Designing a minibinder against a bacterial Aha1-like domain

The target is a bacterial Activator of Hsp90 ATPase homologue 1/2-like C-terminal domain-containing protein.

Target sequence: MSAKPVEIIEIFDTSIDKVWTALTTKSAFDKWYFDIETFVPEVGFDFEFYGGSYLHHCKIVEIEPTKKLVYTWKYPVYEGNSIVTFRLEELTDEIGPQTKLTLIHEGIETFPPDDKNFSRESFEAGWTEIIRISLKNYLEGNSEEDSKVE

Starting binder: SKKYEEKLKKIDEYFDKQMKELAKIVLKEKGFEDDEITEELIQELVNEMLKHPGFFTQYMAFKRSKLLKKLLQ

Every structure and change in binding described here is computed, not measured.

Candidate 1. What replacing binder glycine 54 with isoleucine and phenylalanine 56 with tryptophan does to predicted binding is weaken it greatly. No reliable pose emerges. Both originals lie against target Ser122, where extra bulk may not fit. The starting binder remains the template, the best design so far.

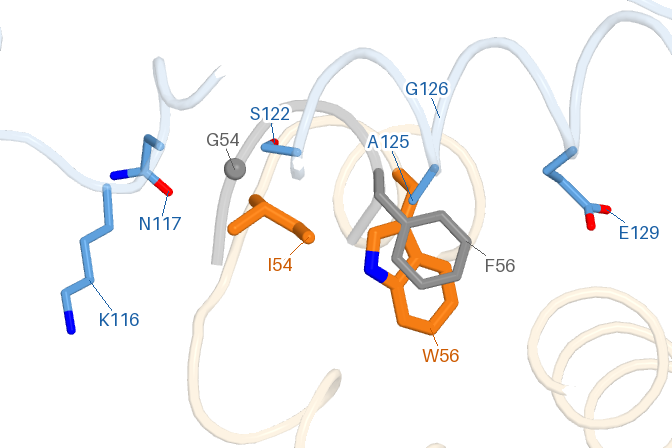
Phenylalanine 56 to tryptophan and glycine 54 to isoleucine near target Ser122 and Gly126, with old side chains gray, new ones orange and target residues blue. These views use one predicted model apiece and draw its polar contacts as dashes; the text follows the consensus of the predictions, so the two can differ.

Candidate 2. The predicted outcome for phenylalanine 55 to lysine, methionine 60 to tyrosine and phenylalanine 62 to lysine is a large loss against the template. The pose is uncertain. Binder Phe55 normally nestles among target Phe34, Trp73, Phe123, Trp127 and Ile130, probably a poor home for a charge.

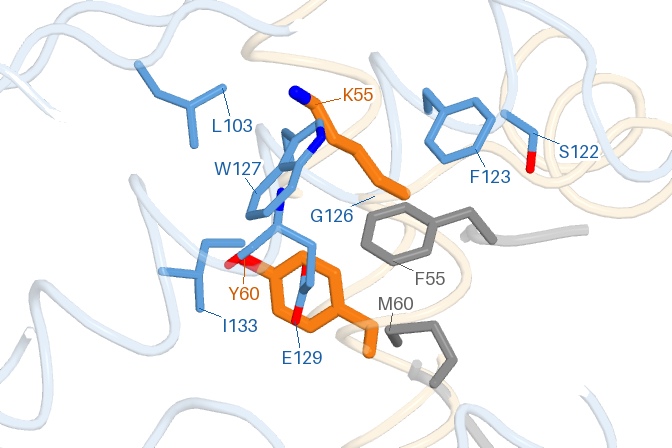
Phenylalanine 55 to lysine and methionine 60 to tyrosine, overlaid on the template pose near target Trp127 and Glu129.

Candidate 3. Owing to leucine 22 to threonine, lysine 63 to phenylalanine and lysine 66 to alanine, the modelled complex weakens. Its pose is unreliable, but phenylalanine cannot reproduce binder Lys63's salt bridges to target Glu129 and Glu145, which may contribute.

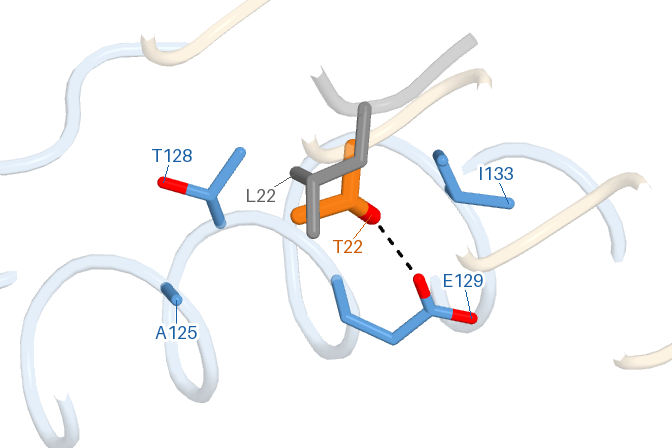
Leucine 22 to threonine near target Thr128 and Glu129.

Candidate 4. Changing tyrosine 14 to alanine, isoleucine 25 to aspartate and tyrosine 59 to methionine sharply weakens predicted binding. No dependable pose remains. Two aromatic contacts are removed together, including binder Tyr59's with target Tyr33, Phe34 and Ile130, so blame cannot be apportioned.

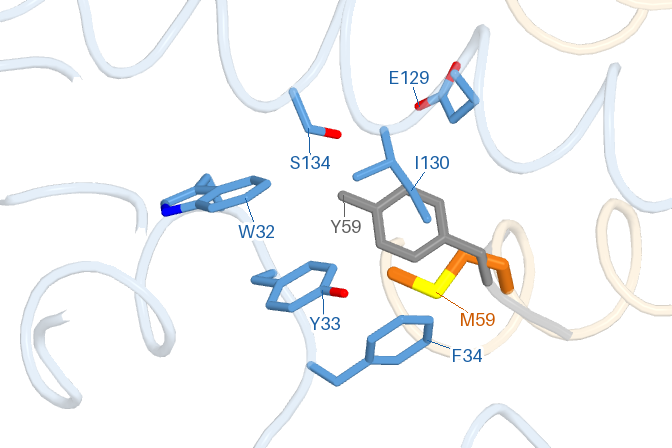
Tyrosine 59 to methionine near target Tyr33, Phe34 and Ile130.

Candidate 5. For lysine 10 to glutamate, isoleucine 11 to valine and lysine 70 to arginine, the predicted outcome is a wash. Binder position 70 loses its salt bridge to target Asp146 while binder Lys66 gains one to target Asp35, perhaps compensating. The template stays.

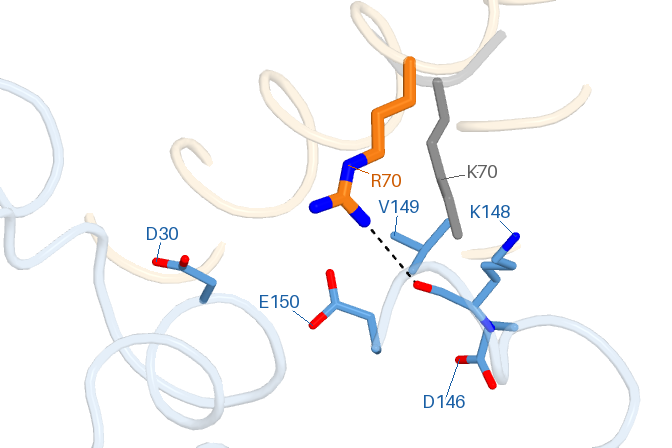
Lysine 70 to arginine near target Asp146 and Lys148.

Candidate 6. With isoleucine 11 to phenylalanine, phenylalanine 56 to tyrosine and phenylalanine 62 to proline, the modelled complex weakens greatly. The binder cannot be placed with confidence. Proline plausibly disrupts its third helix, where position 62 meets target Phe34 and Asp35.

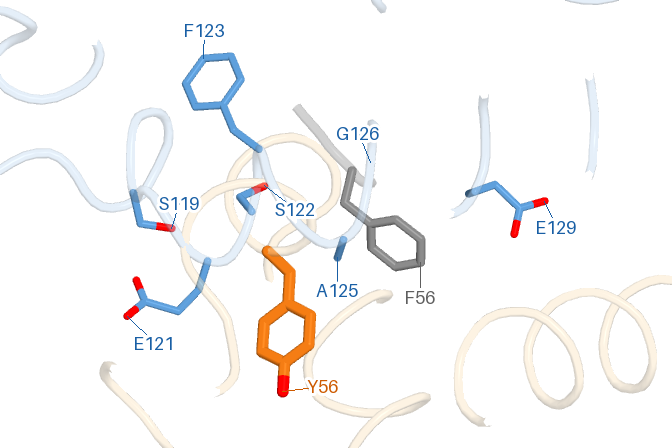
Phenylalanine 56 to tyrosine, overlaid on the template pose near target Ser122 and Gly126.

Candidate 7. What isoleucine 25 to leucine, proline 53 to glutamate and phenylalanine 62 to threonine do to predicted binding is strengthen it greatly. The pose shifts. Where proline only grazed the target, the binder's loop residue Glu53 hydrogen-bonds to target Ser53 and, through its backbone, Asn117. Binder Thr62 still touches target Phe34. The new loop anchor may explain the gain, though it is not tested alone. This becomes the template.

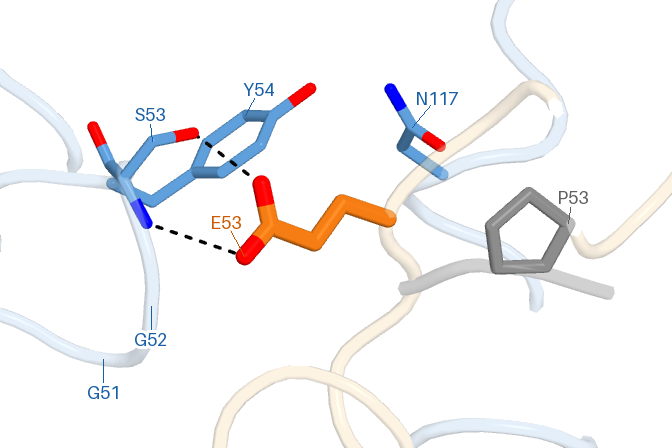
Proline 53 to glutamate near target Ser53, Tyr54 and Asn117.

Candidate 8. The predicted outcome for glutamine 18 to leucine, glutamate 29 to aspartate and methionine 49 to leucine is a gain. Binder Leu18 reaches target Glu129 and Ile133, and binder Leu49 meets target Ala125, adding nonpolar contact where neither predecessor held any steadily. Binder Asp29 pairs with target Arg132, whereas glutamate sat near the like-charged target Glu121. All three enter the template.

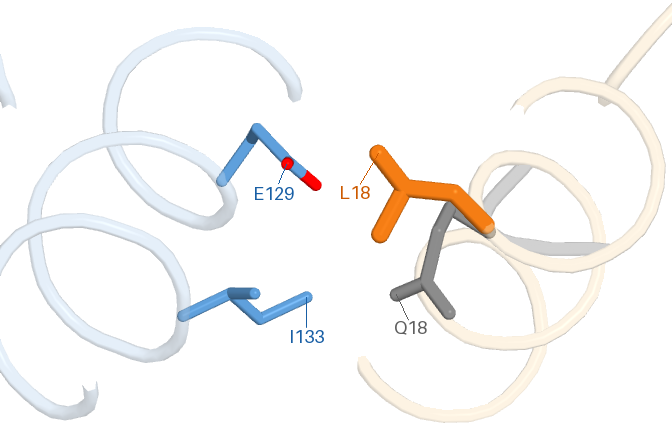
Glutamine 18 to leucine near target Glu129 and Ile133, with the old binder overlaid on the new pose.

Candidate 9. After glutamate 21 to glutamine, leucine 22 to valine and lysine 63 to tyrosine, the modelled complex holds about as before. Binder Val22 keeps leucine's contacts. Position 63 loses its salt bridges, perhaps offset as position 21 sheds its charge near target Glu144. The template stays.

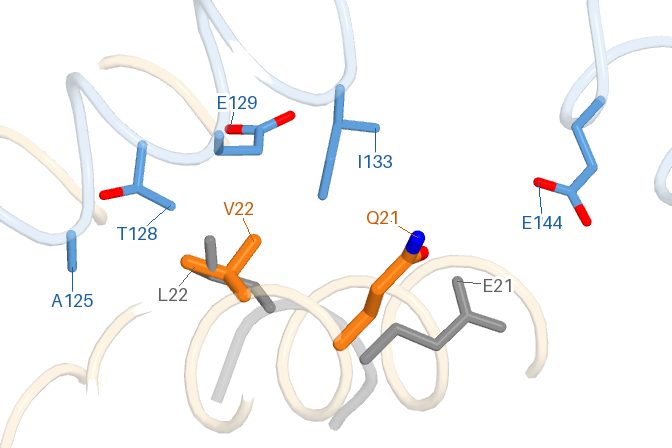
Leucine 22 to valine and glutamate 21 to glutamine near target Thr128 and Ile133.

Candidate 10. Changing leucine 18 to glutamine, glutamate 53 to serine and phenylalanine 56 to histidine weakens predicted binding. Binder Ser53 fails to keep the hydrogen bonds to target Ser53, and both other replacements are more polar and pack less extensively. Any of these could matter.

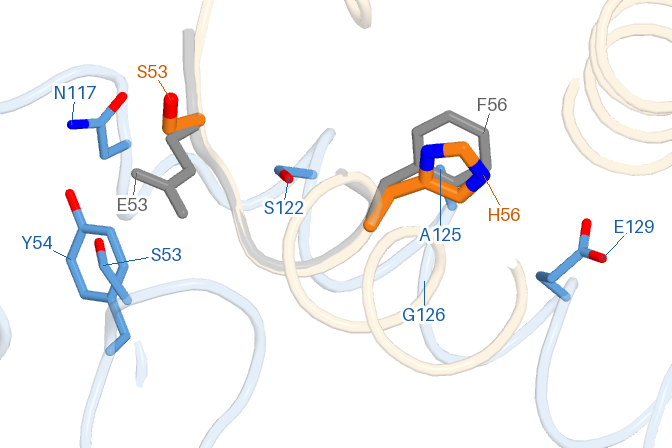
Phenylalanine 56 to histidine and glutamate 53 to serine near target Ser122 and Ser53.

Candidate 11. For glycine 54 to arginine, leucine 67 to methionine and lysine 69 to arginine, the predicted outcome is a large loss. Binder Arg54 presses against target Ser122, and binder Phe56 loses its backbone hydrogen bonds to that serine. As in candidate 1, enlarging the glycine may crowd this spot. The other replacements alter contacts less.

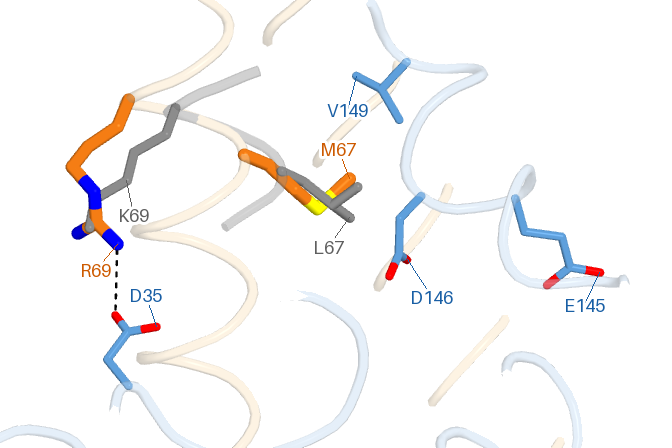
Leucine 67 to methionine and lysine 69 to arginine near target Val149 and Asp35.

Candidate 12. Owing to tyrosine 14 to asparagine, leucine 18 to tyrosine and aspartate 29 to alanine, the modelled complex weakens considerably. The binder's first helix loses packing against target Glu145 and Lys148 and its salt bridge to target Arg132. A new hydrogen bond from binder Tyr18 to target Glu129 apparently cannot compensate.

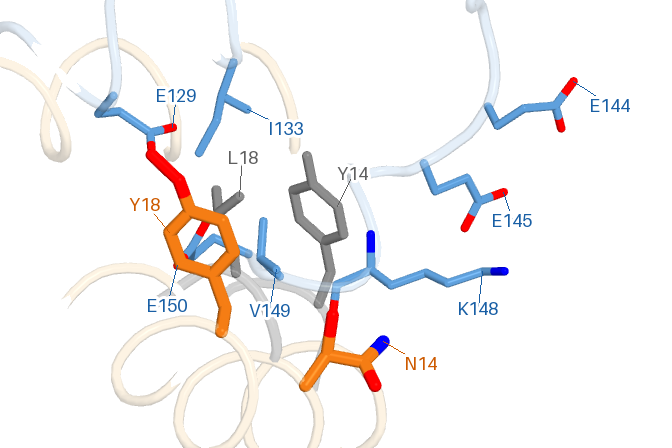
Leucine 18 to tyrosine and tyrosine 14 to asparagine near target Glu129 and Glu145.

Candidate 13. What histidine 52 to tyrosine and tyrosine 59 to phenylalanine do to predicted binding is leave it about as is. Binder Phe59 gives up hydrogen bonds to target Trp32 and Ser134 but keeps the ring's packing, suggesting the hydroxyl is dispensable. Binder Tyr52 adds contact with target Asn117. The template stays.

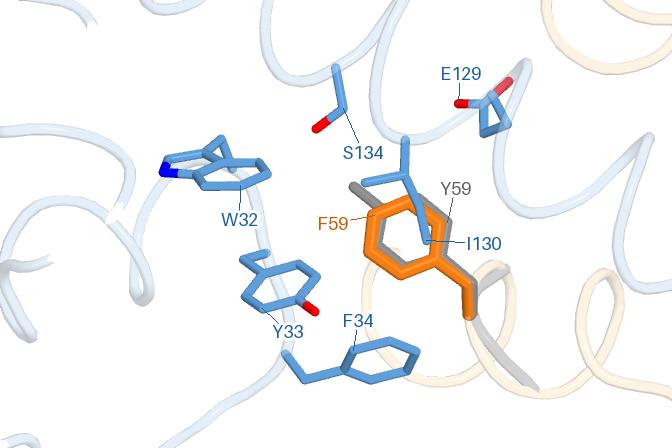
Tyrosine 59 to phenylalanine near target Trp32, Phe34 and Ser134.

Candidate 14. The predicted outcome for leucine 49 to methionine, histidine 52 to glutamine and phenylalanine 55 to valine is a large loss. Binder Val55 no longer reaches target Phe34, Trp73, Trp127 or Ile130, probably leaving the pocket underfilled. Binder positions 49 and 52 also let go of target Ala125 and Lys116.

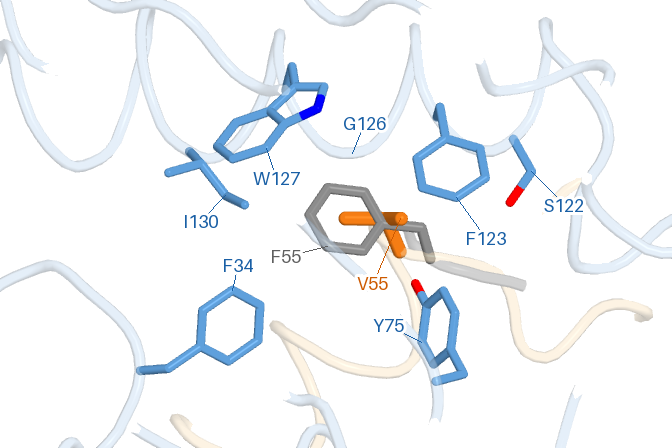
Phenylalanine 55 to valine near target Phe34, Phe123 and Trp127.

Candidate 15. With leucine 22 to glycine and tyrosine 59 to phenylalanine, the modelled complex strengthens. Binder Phe59 packs as in candidate 13, while Gly22 only brushes the target. Binder Leu18 loses its contacts, but binder Lys7 and Lys17 now engage target Val149 and Glu144. Removing leucine may let the first helix resettle, although the local contacts do not explain the gain. Both replacements join the template.

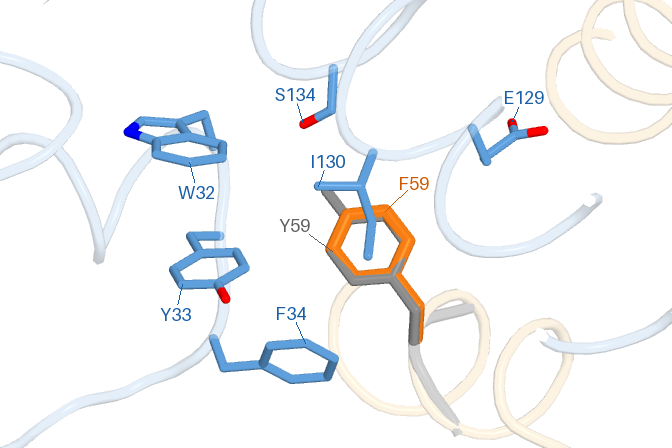
Tyrosine 59 to phenylalanine near target Tyr33, Glu129 and Ile130.

Candidate 16. Changing glutamate 21 to glycine, valine 26 to aspartate and methionine 60 to lysine greatly weakens predicted binding. No trustworthy pose results. Aspartate puts a charge where binder Val26 rested on target Ala125 and Thr128, and another glycine could destabilize the first helix.

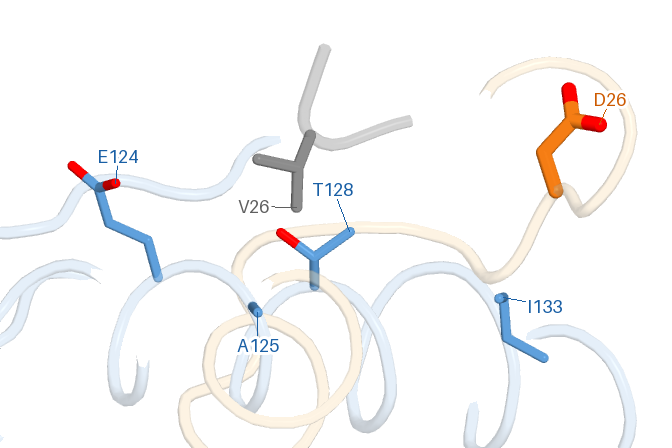
Valine 26 to aspartate, overlaid on the template pose near target Ala125 and Thr128.

Candidate 17. For phenylalanine 55 to isoleucine, phenylalanine 56 to tyrosine and leucine 67 to alanine, the predicted outcome is a wash. Unlike valine, binder Ile55 still reaches target Phe34 and Trp73. Binder Tyr56 preserves phenylalanine's packing, while Ala67 loses its contacts at little apparent cost. The template stays.

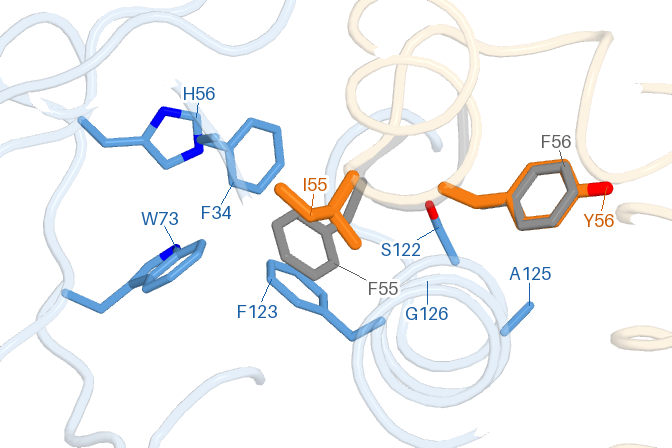
Phenylalanine 55 to isoleucine and phenylalanine 56 to tyrosine near target Trp73 and Ser122.

The best design is candidate 15, which also carries the replacements from candidates 7 and 8. It has a confidently modelled interface and is predicted to bind far better than the starting binder.

Final binder: SKKYEEKLKKIDEYFDKLMKEGAKLVLKDKGFEDDEITEELIQELVNELLKHEGFFTQFMATKRSKLLKKLLQ

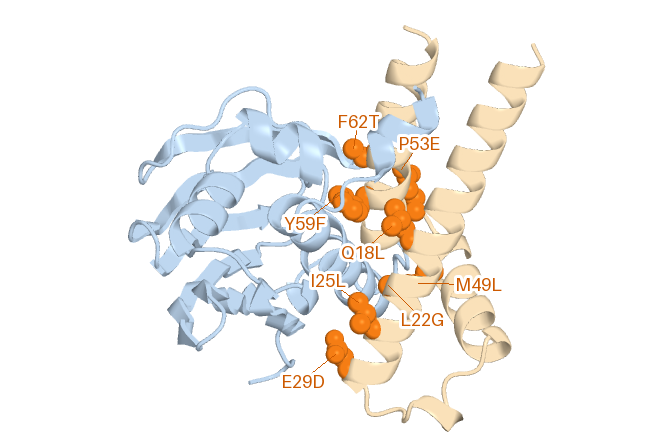
The whole final complex, with the target pale blue, the binder pale orange and side chains that differ from the start as orange spheres.

The predictions favor a hydrophobic core on the binder's third helix, though every replacement was tested in company. Position 55 suits phenylalanine or isoleucine in the pocket around target Phe34, Trp73 and Phe123. Position 56 suits phenylalanine, or possibly tyrosine, over target Ala125 and Gly126, and position 59 suits an aromatic ring with or without a hydroxyl.

Around that core, they favor binder Glu53 bonding to target Ser53, Gly54 leaving room near target Ser122, and Asp29 pairing with target Arg132. They also favor binder Tyr14 against target Glu145 and Lys148, nonpolar side chains at 26 and 49 against target Ala125, and little bulk at 22. They argue against a charged or undersized residue at 55, bulk at 54, an acid at 26 and proline within the third helix.